Substitutions in a nanobody directed at a Lachnospiraceae nucleotidyltransferase domain protein

A tryptophan, borne on a helix and offering a broad indole ring to any partner, was the most distinctive residue of the site examined on this Lachnospiraceae nucleotidyltransferase domain protein. The binder was a nanobody, altered in successive rounds, with each variant made from and compared with the best design so far, here called the working design. However reasonable they may seem, all the structures and binding effects described were computed, and none was measured.

Target sequence: MAKNKKDIEEKNSVPVTIKMLLDQYTEILRKIYGSHLKTVILYGSYARGDYKADSDIDIMILLDLSDIDIKQYRHELSEETFDFNMDHDLDIKPIAKSQQHFQNWVDVYPFYANVKREGVKLFDAV

Starting nanobody sequence: QVQLQESGGGLVQAGGSLRVSCAASGRTSGIIVMAWFRQAPGKEREFLAAMLKDGKPEYGDSVRGRFTISRDYAKNSVDLQLDGLRPEDTAVYYCAADVDDDDDDPGNFDEYWGQGTQVTVSS

A model of the two together, with the target as the first chain:
């Protein structure tokens, strides 16, 4: 029996096919938000590598808009995300937040701190 | 909707102490955190301290050990005790809150800010 050279288990890295689909999703986000789109972060089980086949794909979208202005995009985001999920059999769960709000509260909320620490940037305008 | 009102700012000598208070009114049951920030002229807003809904305080690194956040249940306020004040502590001190009003998806909070209270520390 050949010794398996893959004993070094990489933490469940994002599958190449999922990464390609998330790049496509990011392009949809760029069309929705234009120059307001600053950062797209994959977080949760896919970022940690402990996802299962039925896990949500958790996405944080950081925008240079106020949270009030972000609400005006909510239906478009929801419709585009629903269509993308149906077309590709995915369960993307986006959260859109003000970049300023994230920066203000990152030292306060364990959730934001975890997203910053464990998240994988899919897009970064800087 | 939530309204935040700061009070307690003023002029104080270096080495002195000051207590700033933030009273919340309106639909306060949805508040998940109340926090203090400050902003000096020409500088970015700086996190100082927060009181989470579970009563756990968090502190910014620059003020740890000098500032103490507390909740006053009788006044429905969150207070920040400023000890060992230095001229570089001169700033407008802002109260902020995030409110989970159960209107939308998880993680989408309504952010509220007070008008600020000036703290000036003379040398």
């Amino acid at each position: 029996m050949a010794k398996n050279k893959k004993d070094i288990e990489e933490k469940n890295s994002v599958p190449v096919t999922i990464k390609m689909l998330l790049d496509q999703y990011t392009e949809i986000l760029r069309k929705i938000y234009g120059s307001h789109l600053k950062t797209v972060i994959l977080y949760g089980s896919y970022a940690r590598g402990d996802y299962k086949a039925d896990s949500d794909i958790d996405i944080m979208i950081l925008l240079d808009l106020s949270d009030i202005d972000i609400k005006q995009y909510r239906h478009e985001l929801s419709e585009e995300t629903f269509d993308f999920n149906m077309d590709h059999d995915l369960d993307i769960k986006p959260i859109a937040k003000s970049q300023q709000h994230f920066q203000n509260w990152v030292d306060v909320y364990p959730f934001y701190a975890n997203v910053k620490r464990e998240g994988v940037k899919l897009f970064d305008a800087v | 909707q939530v309204q935040l009102q700061e009070s307690g700012g003023g002029l104080v000598q270096a080495g002195g102490s000051l207590r700033v208070s933030c009273a919340a009114s309106g639909r306060t049951s949805g508040i998940i955190v109340m926090a203090w920030f400050r902003q000096a002229p020409g500088k970015e807003r700086e996190f100082l301290a927060a009181m989470l809904k579970d009563g756990k305080p968090e502190y910014g690194d620059s003020v740890r050990g000098r500032f103490t956040i507390s909740r006053d249940y009788a006044k429905n306020s969150v207070d920040l005790q400023l000890d060992g004040l230095r001229p570089e502590d001169t700033a407008v001190y802002y109260c902020a809150a995030d409110v989970d009003d159960d209107d939308d998806d998880p993680g989408n909070f309504d952010e509220y800010w007070g008008q600020g209270t000036q703290v000036t520390v003379s040398s």

Residues are numbered sequentially along each chain, without an antibody numbering scheme. On the target, Trp105 lay beside the helical residues His101 and Asn104, and a loop carrying Val108 and Tyr109 followed. In the starting model, the nanobody's Val33, Ala35, Phe37, Ala96 and Asp98 surrounded Trp105, its Phe47 and Ala50 met Val108, and its Ile32, Val33, Asp98 and Phe109 met Tyr109. Every substitution below was made in the nanobody.

1. With Ile32Phe in CDR1 and Asp98Leu in CDR3, the nanobody was predicted to bind more tightly, and this variant became the working design. Asp98 had formed hydrogen bonds to the target's His101 and Tyr109 while lying against Trp105. Leucine gave up those bonds but stayed against Trp105 and Tyr109, and Phe32 extended the isoleucine's contact with Tyr109 to the target's Pro110. The pose shifted as well: the binder's Asn108 gained a hydrogen bond to the target's Lys97, while its Val33 left Tyr109 and its Phe47 left Asp107. Shielding a carboxylate from water is costly, so leucine may have suited these aromatic surroundings better, although neither substitution was tested alone.

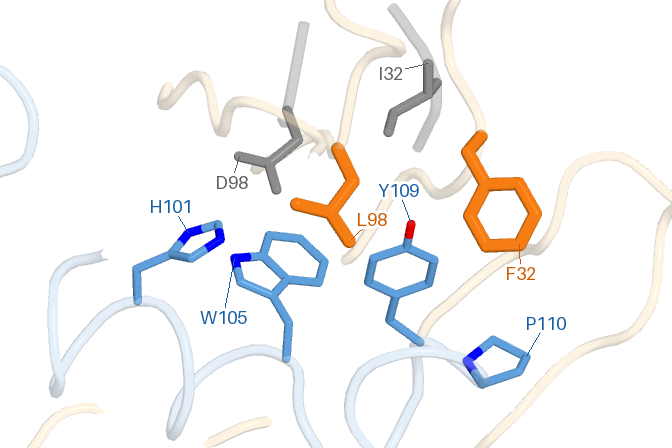
Asp98Leu and Ile32Phe with the target's His101, Trp105, Tyr109 and Pro110, showing old side chains in gray, new ones in orange and target residues in blue. The close-ups each come from a single predicted structure, whose polar contacts are dashed; the text goes by what most predictions agree on, which may be fewer bonds.

2. Ala35Met, in CDR1, was predicted to weaken binding greatly and was discarded. The alanine's methyl group had rested against the target's Trp105, whereas the methionine variant could not be placed reliably on the target. Since both residues are nonpolar, size was the likelier cause, with the indole probably leaving little room for a longer side chain.

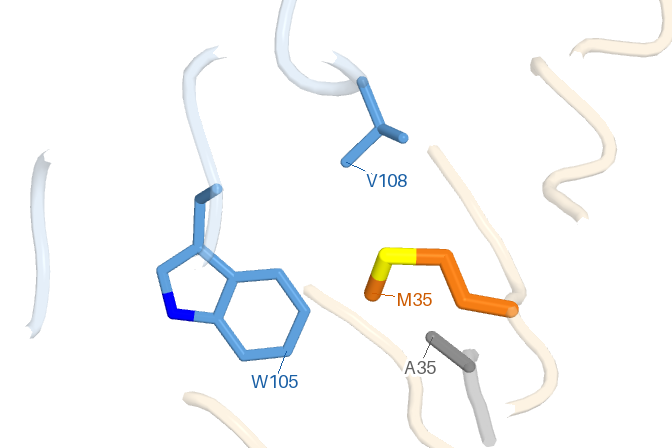
Ala35Met beside the target's Trp105 and Val108.

3. The CDR3 pair Ala96Thr and Asn108Asp was predicted to bind more weakly, and the working design stood. Ala96 had touched the target's Trp105, and Asn108 had lain against Lys97 and formed a hydrogen bond to it. An aspartate might have been expected to pair with that lysine, but no dependable model of the complex emerged. The branched, polar threonine may have fitted poorly beside the indole, though the two effects could not be separated.

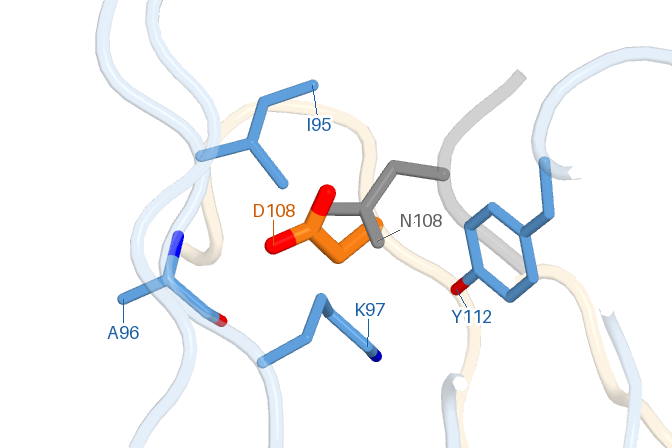
Asn108Asp with the target's Ile95, Ala96, Lys97 and Tyr112.

4. Leu98Pro and Gly107Glu, both in CDR3, gave a variant predicted to bind far more weakly, and neither was kept. Leu98 had covered the target's Trp105 and Tyr109, and the backbone of Gly107 had formed a hydrogen bond to Tyr109. The variant's position on the target was uncertain. Proline restricts the backbone and replacing glycine removes flexibility, so either substitution could have disturbed the shape of the loop.

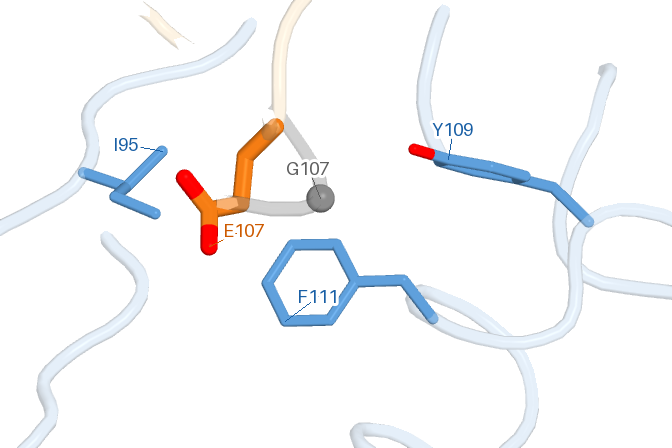
Gly107Glu near the target's Ile95, Tyr109 and Phe111.

5. Predicted binding fell sharply when Ala96Phe and Ala97Tyr were introduced at the base of CDR3, and the pair was set aside. Ala96 had been in direct contact with the target's Trp105, which Ala97 only grazed. No credible binding arrangement was found for the variant. Aromatic rings can stack favorably on tryptophan, but here they probably demanded more space than the interface or the nanobody's own fold could provide.

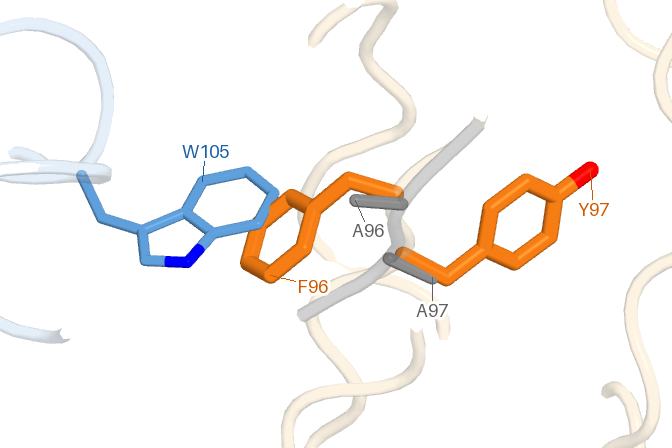
Ala96Phe and Ala97Tyr beside the target's Trp105, with the variant laid onto the earlier design's pose.

6. A variant carrying Phe32Trp in CDR1 and Leu98Trp in CDR3 was predicted to bind much more weakly and was not pursued. Phe32 had lain against the target's Tyr109 and Pro110, and Leu98 against Trp105 and Tyr109. What the tryptophans touched could not be established, because the modelled complex was unreliable. Both positions bordered the same tyrosine, and enlarging them together may have crowded it.

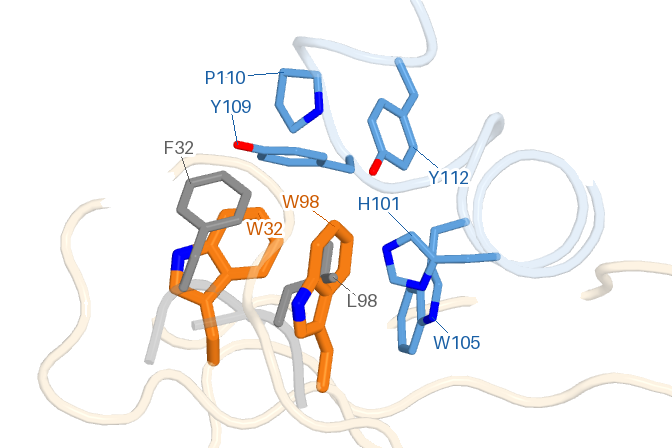
Leu98Trp and Phe32Trp among the target's His101, Trp105, Tyr109, Pro110 and Tyr112.

7. Phe32Ile, which restored the original CDR1 residue, and Asn108Ser in CDR3 left predicted binding essentially unchanged, so the working design was retained. Isoleucine kept the contact with the target's Tyr109 but no longer reached Pro110. The shorter serine lost the asparagine's hydrogen bond to Lys97 and only brushed that residue. Unless the substitutions offset each other, neither lost interaction mattered much, which pointed indirectly to Leu98 as the more useful change of the first round.

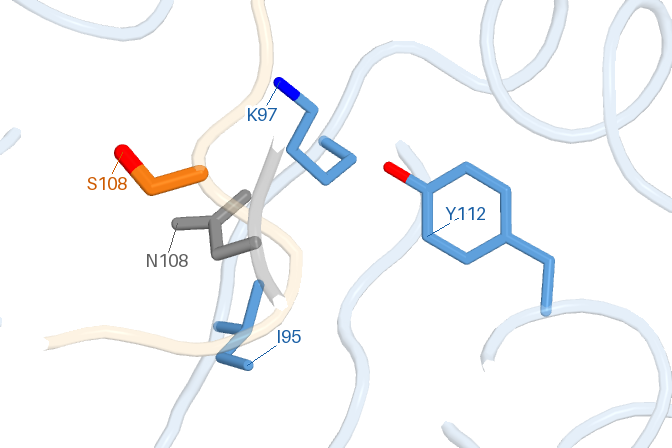
Asn108Ser with the target's Ile95, Lys97 and Tyr112.

8. The single CDR3 substitution Phe109Val was predicted to bind far more tightly and was carried forward. Its own contacts did not explain the gain, since valine, like phenylalanine, lay against the target's Tyr109 and made a backbone hydrogen bond to Lys97. The differences arose elsewhere. The binder's Pro106 gained a backbone hydrogen bond to Tyr109 and a contact with the target's Phe111, while Phe32 lost Pro110 and Asn108 lost its bond to Lys97. The smaller side chain may have allowed CDR3 to settle more closely around the tyrosine.

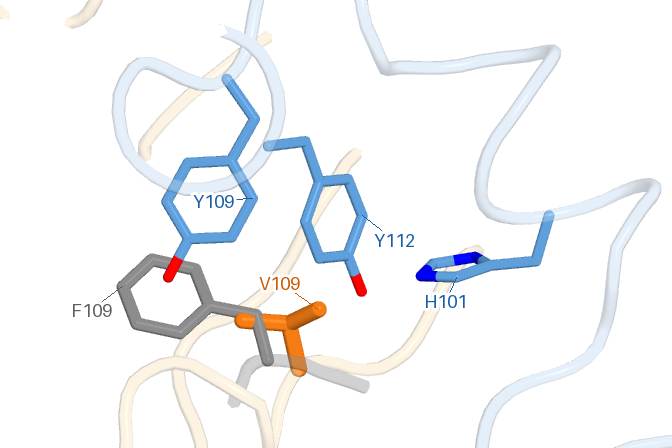
Phe109Val with the target's His101, Tyr109 and Tyr112.

9. Tighter binding was predicted for Phe32Leu in CDR1 together with Glu111Ser in CDR3, and both entered the working design. Leucine preserved the phenylalanine's contact with the target's Tyr109. Glu111 had formed hydrogen bonds to His101 and Trp105 while also pressing against the indole, and serine kept the bonds without that additional contact. A small neutral hydroxyl may have served these ring nitrogens at a lower cost in lost hydration than a carboxylate, but the gain could not be assigned to either substitution alone.

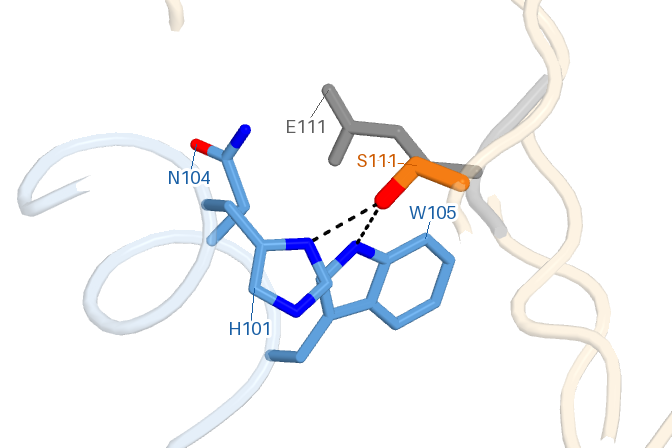
Glu111Ser beside the target's His101, Asn104 and Trp105.

10. Leu52Tyr in CDR2, combined with Leu98Phe in CDR3, was predicted to bind far more weakly, and both were rejected. Locally the model looked richer. Tyr52 lay against the target's Val108, which the leucine had hardly reached, and formed a hydrogen bond to its backbone, while Phe98 added His101 and Tyr112 to the existing contacts with Trp105 and Tyr109. However, the binder's Leu32 lost Tyr109, its Glu58 lost Val108, and its Ser111 lost the bond to His101. The larger rings appeared to have made their contacts by displacing others.

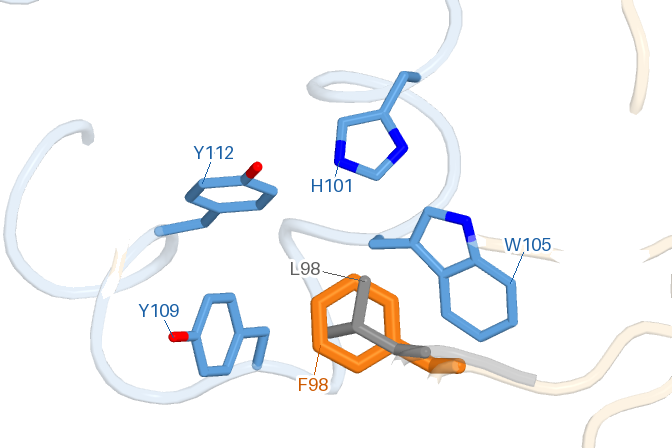
Leu98Phe among the target's His101, Trp105, Tyr109 and Tyr112.

11. Glu58Val, in CDR2, made no appreciable difference to predicted binding and was not adopted. Both side chains touched the target's Val108. Glutamate can make such a contact through its methylene groups while leaving its charge in water, which may be why a wholly nonpolar residue offered no advantage.

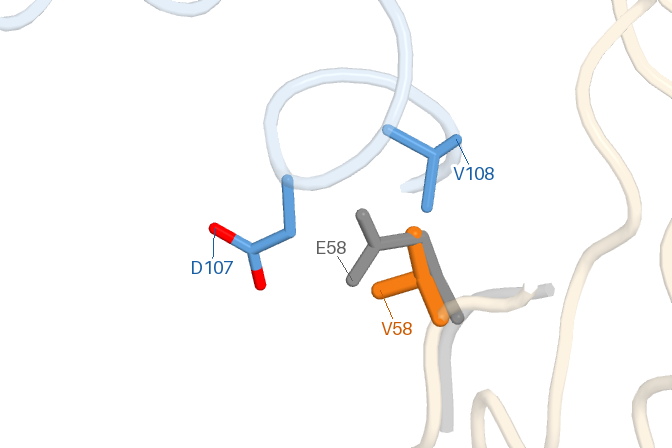
Glu58Val near the target's Asp107 and Val108.

12. When Val33Tyr in CDR1 was paired with Ala50Trp in CDR2, the nanobody was predicted to bind more weakly, and the working design remained in place. Val33 had touched the target's Trp105 and Val108, whereas tyrosine touched Val108 and Tyr109, giving up the indole. Trp50, despite its size, reached only Val108, as alanine had. The binder's Leu32 again lost Tyr109 and its Glu58 lost Val108, suggesting that the added bulk held neighboring residues away from the target's loop.

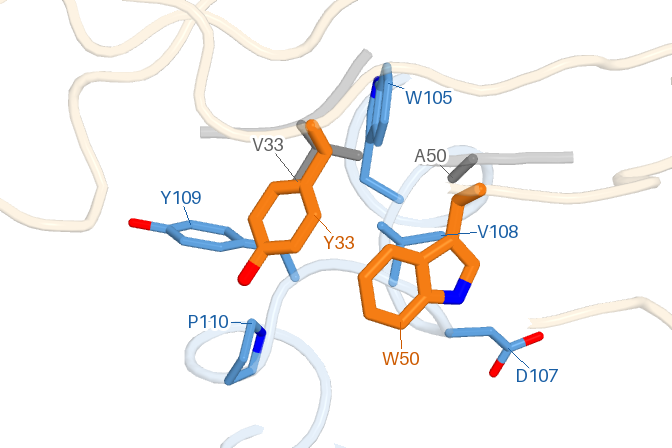
Val33Tyr and Ala50Trp with the target's Trp105, Asp107, Val108, Tyr109 and Pro110.

13. Much weaker binding was predicted for Ala50Ile in CDR2 with Leu98Trp in CDR3, and the variant was dropped. Ala50 had met the target's Val108, and Leu98 its Trp105 and Tyr109, but no trustworthy pose was obtained after their replacement. Every variant with an aromatic residue at binder position 98 had now fared poorly. This was consistent with a space suited to leucine, although each had also carried another enlarged side chain.

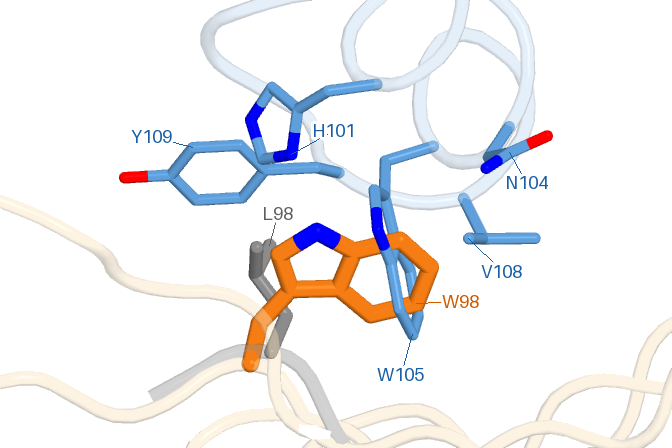
Leu98Trp with the target's His101, Asn104, Trp105, Val108 and Tyr109, the variant being laid onto the earlier design's pose.

14. Val109Leu, in CDR3, was predicted to bind more weakly, so valine was kept. Leucine retained the backbone hydrogen bond to the target's Lys97 and the contact with Tyr109. Yet the binder's Pro106 lost both its bond to Tyr109 and its contact with Phe111, the same interactions that had appeared with valine, and Glu58 parted from Val108. As phenylalanine and leucine had each ranked below valine, a compact side chain here seemed to let the neighboring stretch of CDR3 reach the target.

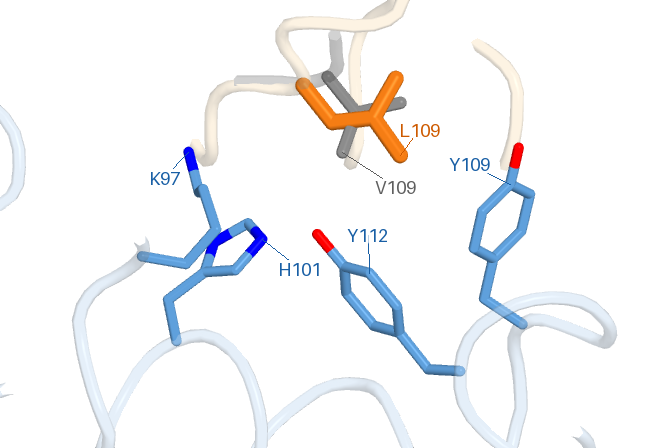
Val109Leu with the target's Lys97, His101, Tyr109 and Tyr112.

15. Ser111His, also in CDR3, lowered predicted binding and was not retained. Histidine kept the serine's hydrogen bonds to the target's His101 and Trp105, added another to Asp67, and lay against both rings. These contacts did not account for the loss. One possibility was that a larger polar group cost more to accommodate than it returned, as may also have been true of the earlier glutamate.

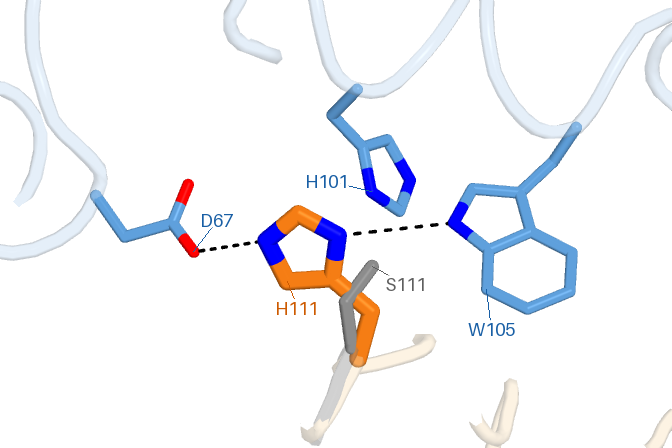
Ser111His with the target's Asp67, His101 and Trp105.

The best design overall was the one reached in round 9, which differed from the start by Ile32Leu, Asp98Leu, Phe109Val and Glu111Ser. It was predicted to bind far more tightly than the starting nanobody, though its interface was modelled with only moderate confidence.

Final nanobody sequence: QVQLQESGGGLVQAGGSLRVSCAASGRTSGILVMAWFRQAPGKEREFLAAMLKDGKPEYGDSVRGRFTISRDYAKNSVDLQLDGLRPEDTAVYYCAALVDDDDDDPGNVDSYWGQGTQVTVSS

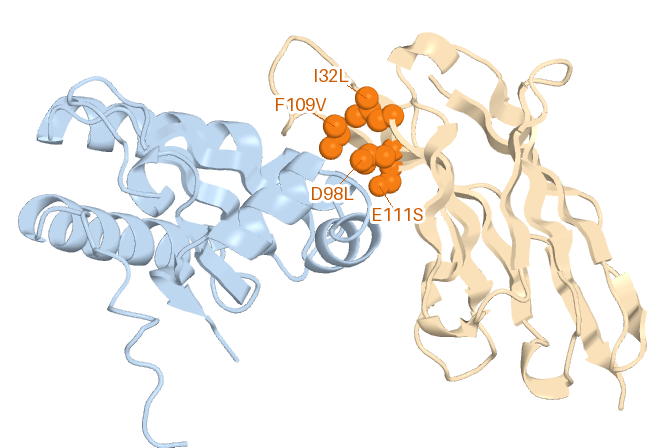
The whole final complex, with the target in pale blue, the binder in pale orange and the side chains that differ from the start as orange spheres.

Taken together, the predictions favored a binder that surrounded the target's Trp105, Val108 and Tyr109 with small or medium nonpolar side chains. Trp105 was met by the binder's Val33, Ala35 and Ala96, and by Leu98, which also reached Tyr109. Val108 was met by Val33, Phe47, Ala50 and Glu58, while the framework residues Phe37 and Trp113 lay against the target's Asn104. The clearest preferences, each supported by single substitutions, were for alanine over methionine at binder position 35, serine over histidine at 111 and valine over larger residues at 109. Serine supplied hydrogen bonds to His101 and Trp105, and valine accompanied a CDR3 arrangement in which Pro106 engaged Tyr109 and Phe111 while the backbone at Gly107 and Val109 bonded to Lys97. Binder positions 32, 58 and 108 appeared more tolerant.

The predictions argued chiefly against added bulk. Variants with larger residues at binder positions 33, 35, 50, 52, 96 or 97, or with an aromatic ring at 98, all fared worse, as did the one combining proline at 98 with the loss of Gly107, although most of this evidence came from paired substitutions. On this target the models favored side chains compact enough to preserve their neighbors' contacts, even where a larger residue would have made more of its own.